# Reshaping an antibody interface with a UmuC domain-containing protein

The target is a UmuC domain-containing protein from malvids, possibly a single domain of it: MPGFIACKLCPELIFVPTDFKKYNYYSDLTRKVFRNYDPNFMAASLDEAYLDITEVCRERGITSAEIAEELRSRVYEETGLTCSAGVAANRLLAKVLLDVS

The starting antibody Fv, with heavy (HC) and light (LC) chains each numbered sequentially: VH: DVQLQESGPSLVKPSQTLSLTCSVTGDSIEYRIWSWIRKFPGNRLEYMGYVGYNGDTSYNPSLKSRISITRDTSKNQYYLDLNSVTTEDTATYYCANFPLKYWGQGTLVTVSA VL: DIVLTQSPATLSVTPGNSVSLSCRASQSVSTLLHWYQQKSHESPRLLIKYASLRESGIPSRFRGRGRGTRFRLSINSVETEDFGMYFCQQSREHPPTFGGGTKLEIK

Computed backbone of the complex, before any changes:
Amino acid sequence: MPGFIACKLCPELIFVPTDFKKYNYYSDLTRKVFRNYDPNFMAASLDEAYLDITEVCRERGITSAEIAEELRSRVYEETGLTCSAGVAANRLLAKVLLDVS
Amino acid sequence: DVQLQESGPSLVKPSQTLSLTCSVTGDSIEYRIWSWIRKFPGNRLEYMGYVGYNGDTSYNPSLKSRISITRDTSKNQYYLDLNSVTTEDTATYYCANFPLKYWGQGTLVTVSA
Amino acid sequence: DIVLTQSPATLSVTPGNSVSLSCRASQSVSTLLHWYQQKSHESPRLLIKYASLRESGIPSRFRGRGRGTRFRLSINSVETEDFGMYFCQQSREHPPTFGGGTKLEIK
């Protein structure tokens, strides 16, 4: 089944004021991870993106839930920041699941 | 090009504190996660813990009461302190980034009376 | 802690032959299983990350597969530079844990 991930970074312990330099730094690291899963991912903001993981799930023979778990682990390893993820068959539902989590 | 280098004593007496330094070049330690791992005689590897963003730490529960990992971003170094060592703590100690791609060369620490 | 059991403990192989190394986890680690090579007097070298993804610069003769609790590392046409220790490592649960290793040695 085709799958989408909506992912949002959670900068723990940082109570914004917006530090554009820090946000750009972590956004860039995170986007490098995303490209391994969807080279054409959709960036909604510096801290939020949508990925179409249909191809990577098919190519690797693994489920969308497994890819989401891997993606969250990889983001944490690269940035030290946790992220939330919603996984669904389409982008709108994935965003809904992200928002209730 | 990230490089890590361990330094510290090679011999520590039982009951003392083992203290090691990892010097990092080629990247700033401020925004990433940095680990300590050790390899016992007999090729057993043990992940000891890490220090990360804002100095947050996570330790192997088997070491929790004895281990401390700290950092000094102005020196681009991070540190391992292991208290109350015994001969069972004799091992080669490595510093590494997380997710364990870049490793130091390792330093053998012997705990002996 | 998640226990990783590697087998066999030792593999003797003639260069040019192919081998397969096993890693079994005591509970599912999803795809969060990584493979390292360590030669004598060297630091561990990351070969395969996330079960099947070769790290940059790793020869294509190294191939990883598996998910859940059973994983394998294959080396097609072993070269003399491949001899040494091989470790699997899981990163699904803290603390990360390593397998006991497989020694690959010349026959």

All structures and effects on binding here are computed, and none has been measured.

## The CDR1 loops and LC CDR2

Step 1 tries HC R32W + LC S30Y. HC R32 rests on target L29 and forms a salt bridge with E78, while LC S30 only grazes target E66 and E69. The pair comes out far behind in the prediction, with no reliable binding pose. Lost charge pairing or added bulk could be responsible.

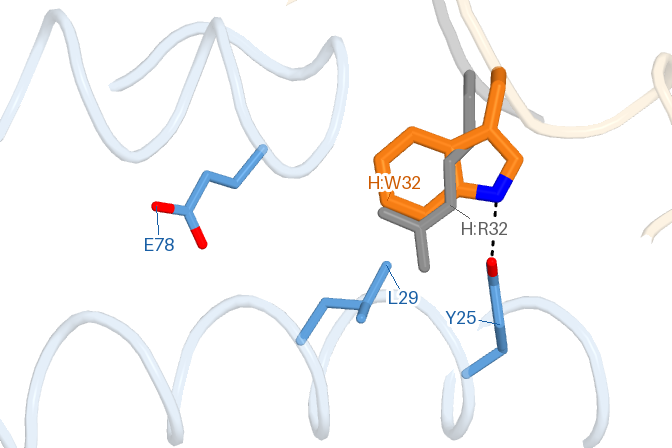
HC R32W near target Y25, L29 and E78, with the old side chain gray, the new one orange and target residues blue. Dashes in these pictures mark polar contacts in a single prediction; some don't hold up in repeat predictions, and the text doesn't count them.

Step 2 makes LC Y50D. The tyrosine lies against target E70 and R74 and hydrogen-bonds to E77 and the R60 backbone. This variant falls far behind, and its placement is uncertain. Aspartate probably fails to replace the ring's packing while bringing negative charge close to the glutamates.

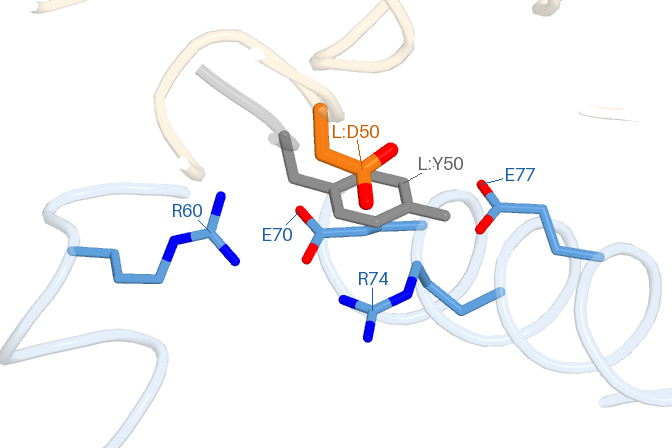
LC Y50D with target R60, E70, R74 and E77.

Step 3, LC Y50E + LC L53A, replaces the same tyrosine and a leucine that touches target R60. Again the prediction puts the variant far behind, without a dependable pose. Glutamate likely shares aspartate's drawbacks, though shortening the leucine may also matter.

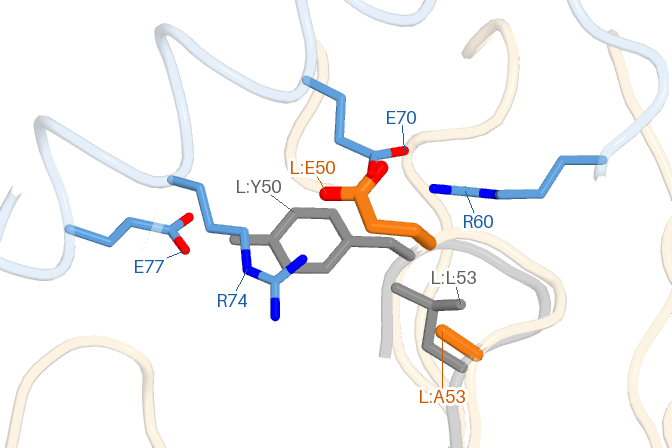
LC Y50E + LC L53A overlaid on the earlier pose, with target R60, E70, R74 and E77.

## Around target Y76 and E70

Step 4 introduces HC I33H where isoleucine contacts target Y76 and G80. It comes out ahead in the prediction and becomes the best design so far. Histidine keeps those contacts, and its neighbors adjust: HC D27 hydrogen-bonds to target Y25, HC E30 pairs with target K22, and HC Y53 trades its hydrogen bond to K22 for contact with target L81. A flat, polar ring may seat the loop better.

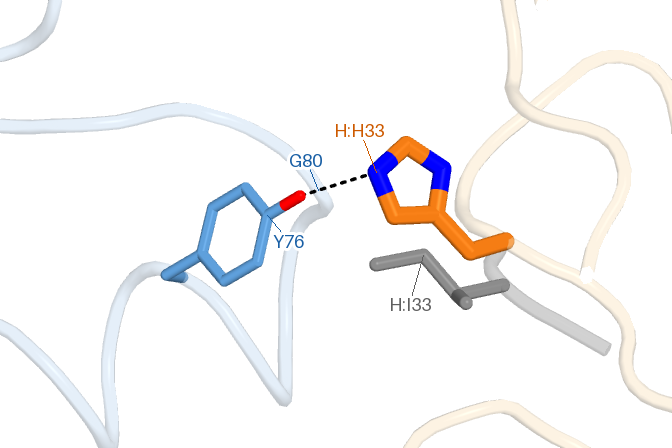
HC I33H beside target Y76 and G80.

Step 5 combines HC F98W + LC R92L. The phenylalanine sits against target Y76 and E77, and the arginine forms a salt bridge with target E69. The result lands far behind. No trustworthy pose emerges, so crowding by tryptophan and loss of the charge pair both remain possible causes.

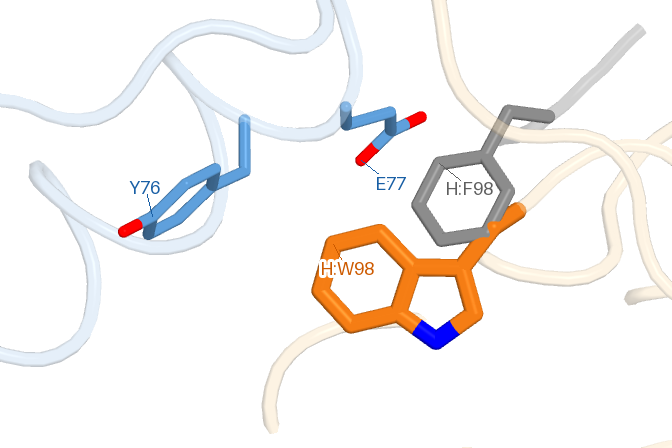
HC F98W beside target Y76 and E77.

Step 6 is LC T31H + LC L53Q. The threonine touches target I62 and hydrogen-bonds to E70, while the leucine leans on target R60. In the prediction, this pair trails far behind and cannot be placed reliably. Histidine may be too large for the threonine's niche, but its effect cannot be separated from glutamine's.

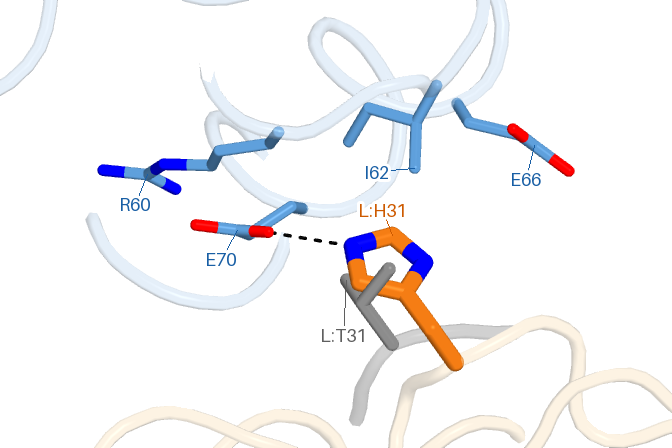
LC T31H among target R60, I62, E66 and E70.

## The target loop at R60

Step 7 makes LC S52D at a serine that only brushes target R60. The variant comes out about level and is not kept. Aspartate forms a salt bridge with R60, while HC R32 loses a hydrogen bond to target Y25. These changes may cancel, or the bridge may barely repay the cost of displacing water from its charges.

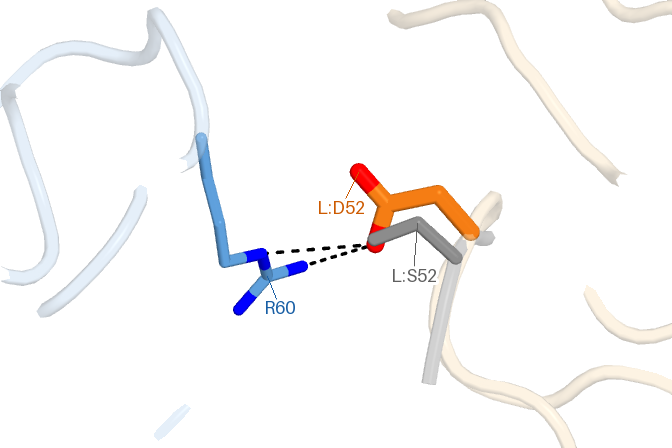
LC S52D next to target R60.

Step 8 tries LC A51M + LC S52D, adding a substitution at an alanine with no consistent target contact. Together they come out ahead in the prediction, and both are carried forward. The salt bridge to target R60 appears again and methionine reaches target I62, although HC F98 loses contact with target Y76 and HC P99 with target E77. Since aspartate alone changes little, methionine's hydrophobic contact probably makes the difference, perhaps in concert with the bridge.

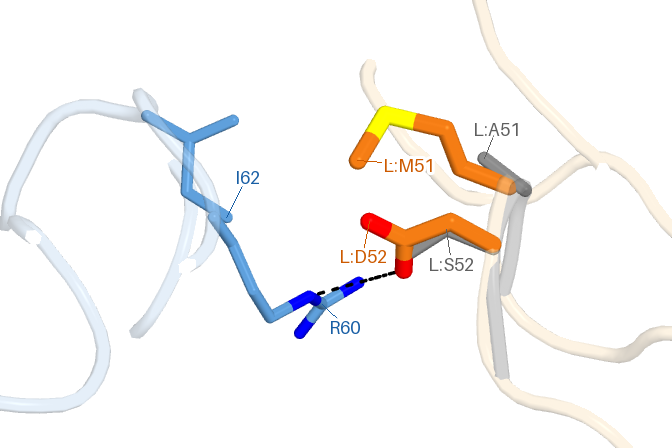
LC A51M + LC S52D with target R60 and I62.

## HC CDR1 and the light-chain loops

Step 9 pairs HC Y31Q + LC Y50R. The HC tyrosine nestles against target K22, Y25 and Y26, and the LC tyrosine still engages target R60, E70, R74 and E77. The design drops far behind, with no convincing pose. Flexible polar side chains likely make poor replacements for these rings, though either substitution could dominate.

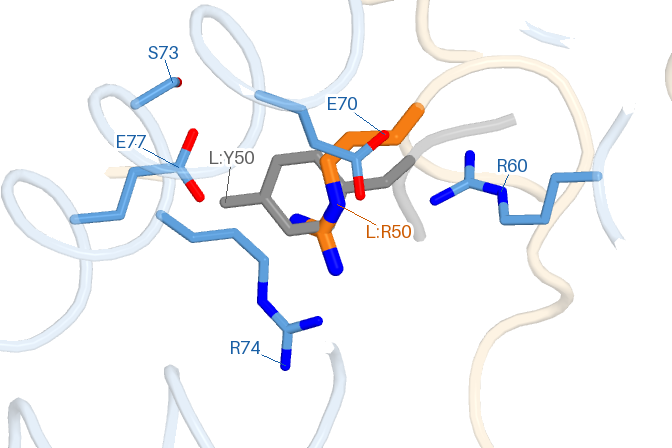
LC Y50R with target R60, E70, S73, R74 and E77.

In step 10, HC D27Y + LC D52Y replaces the aspartates that respectively hydrogen-bond to target Y25 and pair with target R60. The prediction places it behind the best design so far. Each tyrosine hydrogen-bonds to the same partner, and some HC contacts return. However, the R60 salt bridge is gone, LC M51 leaves target I62, and LC Y50 releases the R60 backbone. A looser hold on this loop may explain the decline.

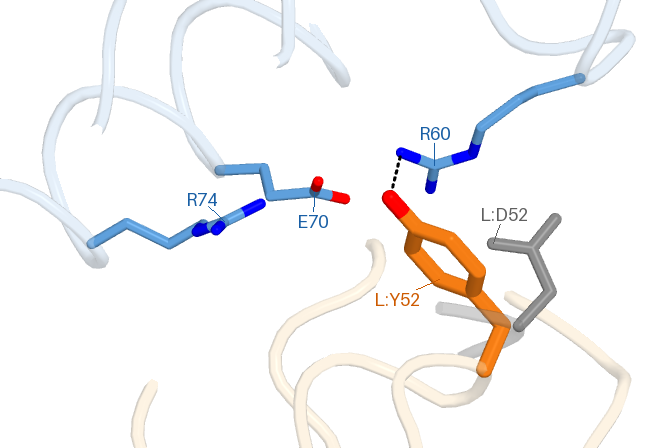
LC D52Y near target R60, E70 and R74.

Step 11 tests HC H33N + LC T31W. The histidine contacts target Y76 and G80, and the threonine contacts target I62 and E70. This combination finishes far behind, its binding pose unresolved. Tryptophan may overcrowd the threonine's site, and asparagine may cover less surface than histidine.

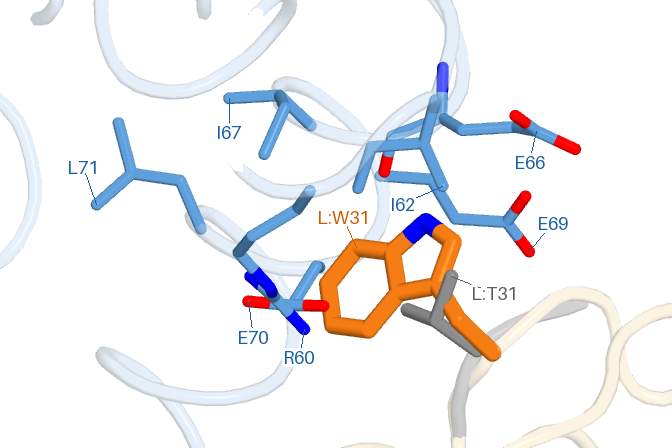
LC T31W overlaid on the earlier pose, with nearby target residues including I62, E66 and E70.

Step 12, HC D27F + LC D52Y, returns to the aspartates facing target Y25 and R60. It comes out behind in the prediction. Phenylalanine rests on Y25 without a hydrogen bond, and tyrosine lies against R60 and hydrogen-bonds to it. LC K49 gains a salt bridge with target E78, but LC Y50 again loses the R60 backbone. The parallel with step 10 casts suspicion on LC D52Y without isolating it.

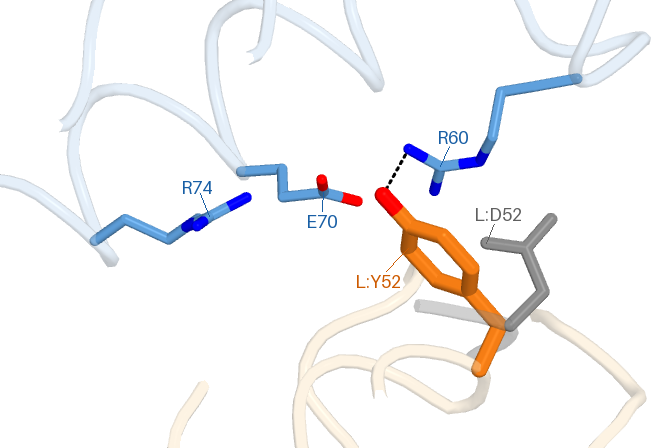
LC D52Y in this variant, with target R60, E70 and R74.

## The heavy-chain loops and LC CDR2

Step 13 makes HC Y53Q + LC L53I. The tyrosine hydrogen-bonds to target E12 and touches G80 and L81, while the leucine contacts target R60. The prediction is roughly a tie, so neither is kept. Glutamine hydrogen-bonds to the G80 backbone and isoleucine stays against R60, suggesting that both positions tolerate some change.

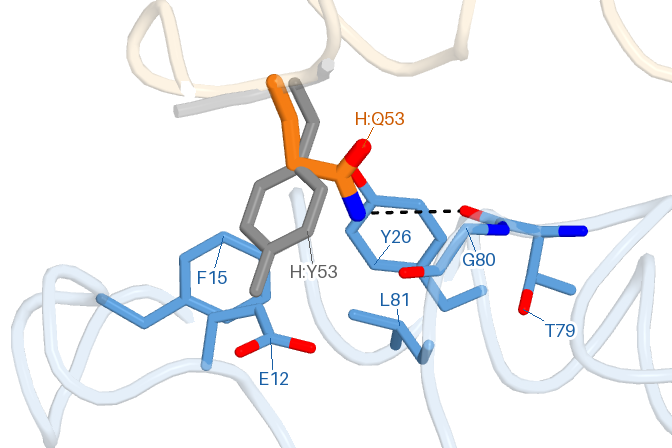
HC Y53Q with target E12, F15, Y26, T79, G80 and L81.

Step 14 tries HC Y50L + LC D52W, replacing a tyrosine hydrogen-bonded to target Y76 and the aspartate paired with target R60. The variant comes out far behind. Leucine makes no lasting contact, and tryptophan merely lies against R60. Losing both polar interactions is a plausible cause.

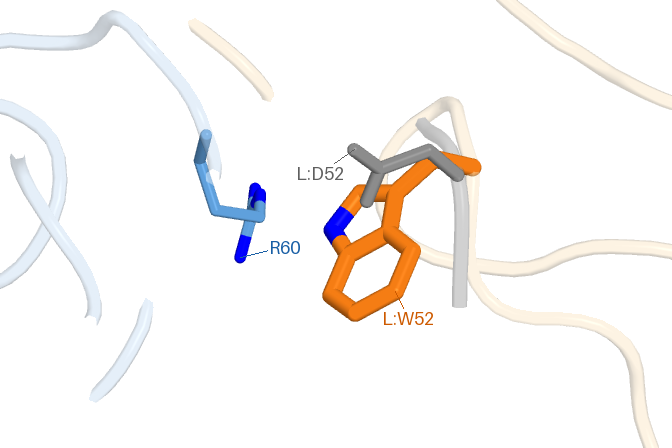
LC D52W beside target R60.

Step 15, HC Y31G, removes the ring that meets target K22, Y25 and Y26. This design falls behind in the prediction. Glycine only skims Y26, while HC D27 loses its bond to target Y25 and HC R32 its contact with target L29. The ring seems both to supply packing and to steady its loop.

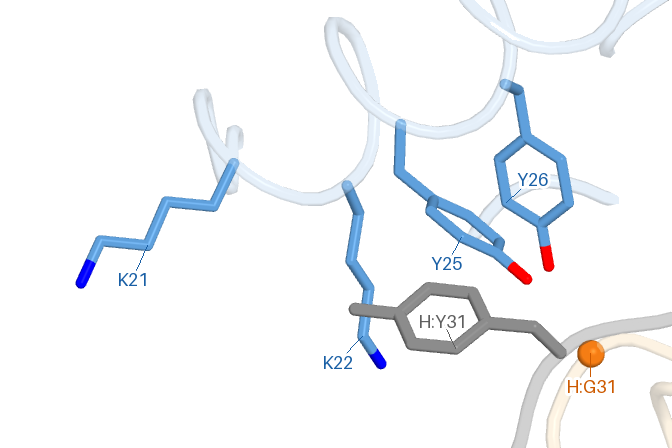
HC Y31G facing target K21, K22, Y25 and Y26.

Step 16 combines HC P99A + LC L53I. The proline scarcely reaches target E78, and the leucine rests on target R60. The pair comes out ahead in the prediction and is kept. Alanine settles against target E77, and isoleucine maintains the R60 contact. HC F98 regains target Y76 and HC Y31 adds a backbone hydrogen bond with target Y26, though other contacts lapse, including that of HC H33 with Y76. Because LC L53I also appears in the tie at step 13, a less constrained HC CDR3 is a tempting explanation, but neither substitution is tested alone.

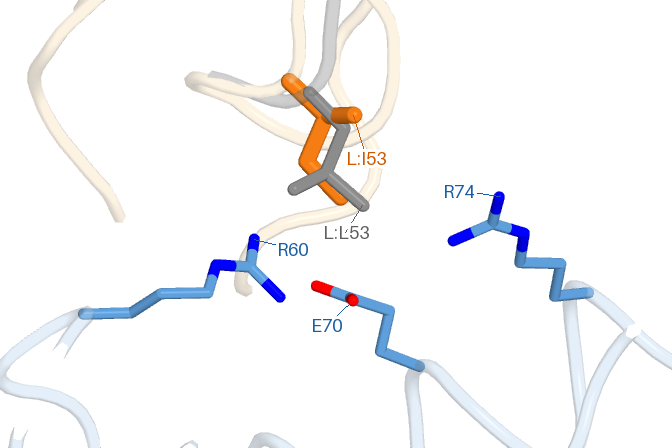
LC L53I near target R60, E70 and R74.

## The whole interface

The best design overall carries HC I33H + HC P99A + LC A51M + LC S52D + LC L53I. It comes out far ahead of the start in the prediction, with a confidently modelled interface.

Its sequence: VH: DVQLQESGPSLVKPSQTLSLTCSVTGDSIEYRHWSWIRKFPGNRLEYMGYVGYNGDTSYNPSLKSRISITRDTSKNQYYLDLNSVTTEDTATYYCANFALKYWGQGTLVTVSA VL: DIVLTQSPATLSVTPGNSVSLSCRASQSVSTLLHWYQQKSHESPRLLIKYMDIRESGIPSRFRGRGRGTRFRLSINSVETEDFGMYFCQQSREHPPTFGGGTKLEIK

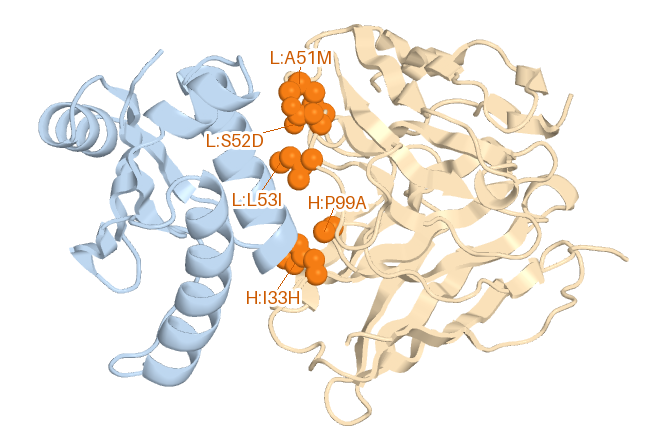
The final complex, with the target pale blue, the binder pale orange and side chains that differ from the start as orange spheres.

The predictions favor aromatic rings against the target's helices: LC Y50 on E70 and R74, and HC Y31 on K22, Y25 and Y26. HC Y50 and HC F98 also appear worth keeping beside target Y76, though that evidence comes from paired substitutions. Histidine at HC 33 suits the target's G80 backbone, and a small alanine at HC 99 fits against target E77.

Around the target's R60 loop, the favored combination is aspartate at LC 52, an aliphatic side chain at LC 53 and methionine at LC 51, although methionine's contact with target I62 does not persist in the final model. Target E66, E69 and E70 are matched by LC R67, LC R92 and the small hydroxyl-bearing LC T31, respectively.

The predictions argue most directly against an acid at LC 50 or stripping the side chain from HC 31. Less conclusively, they discourage bulky rings at LC 31 and LC 52.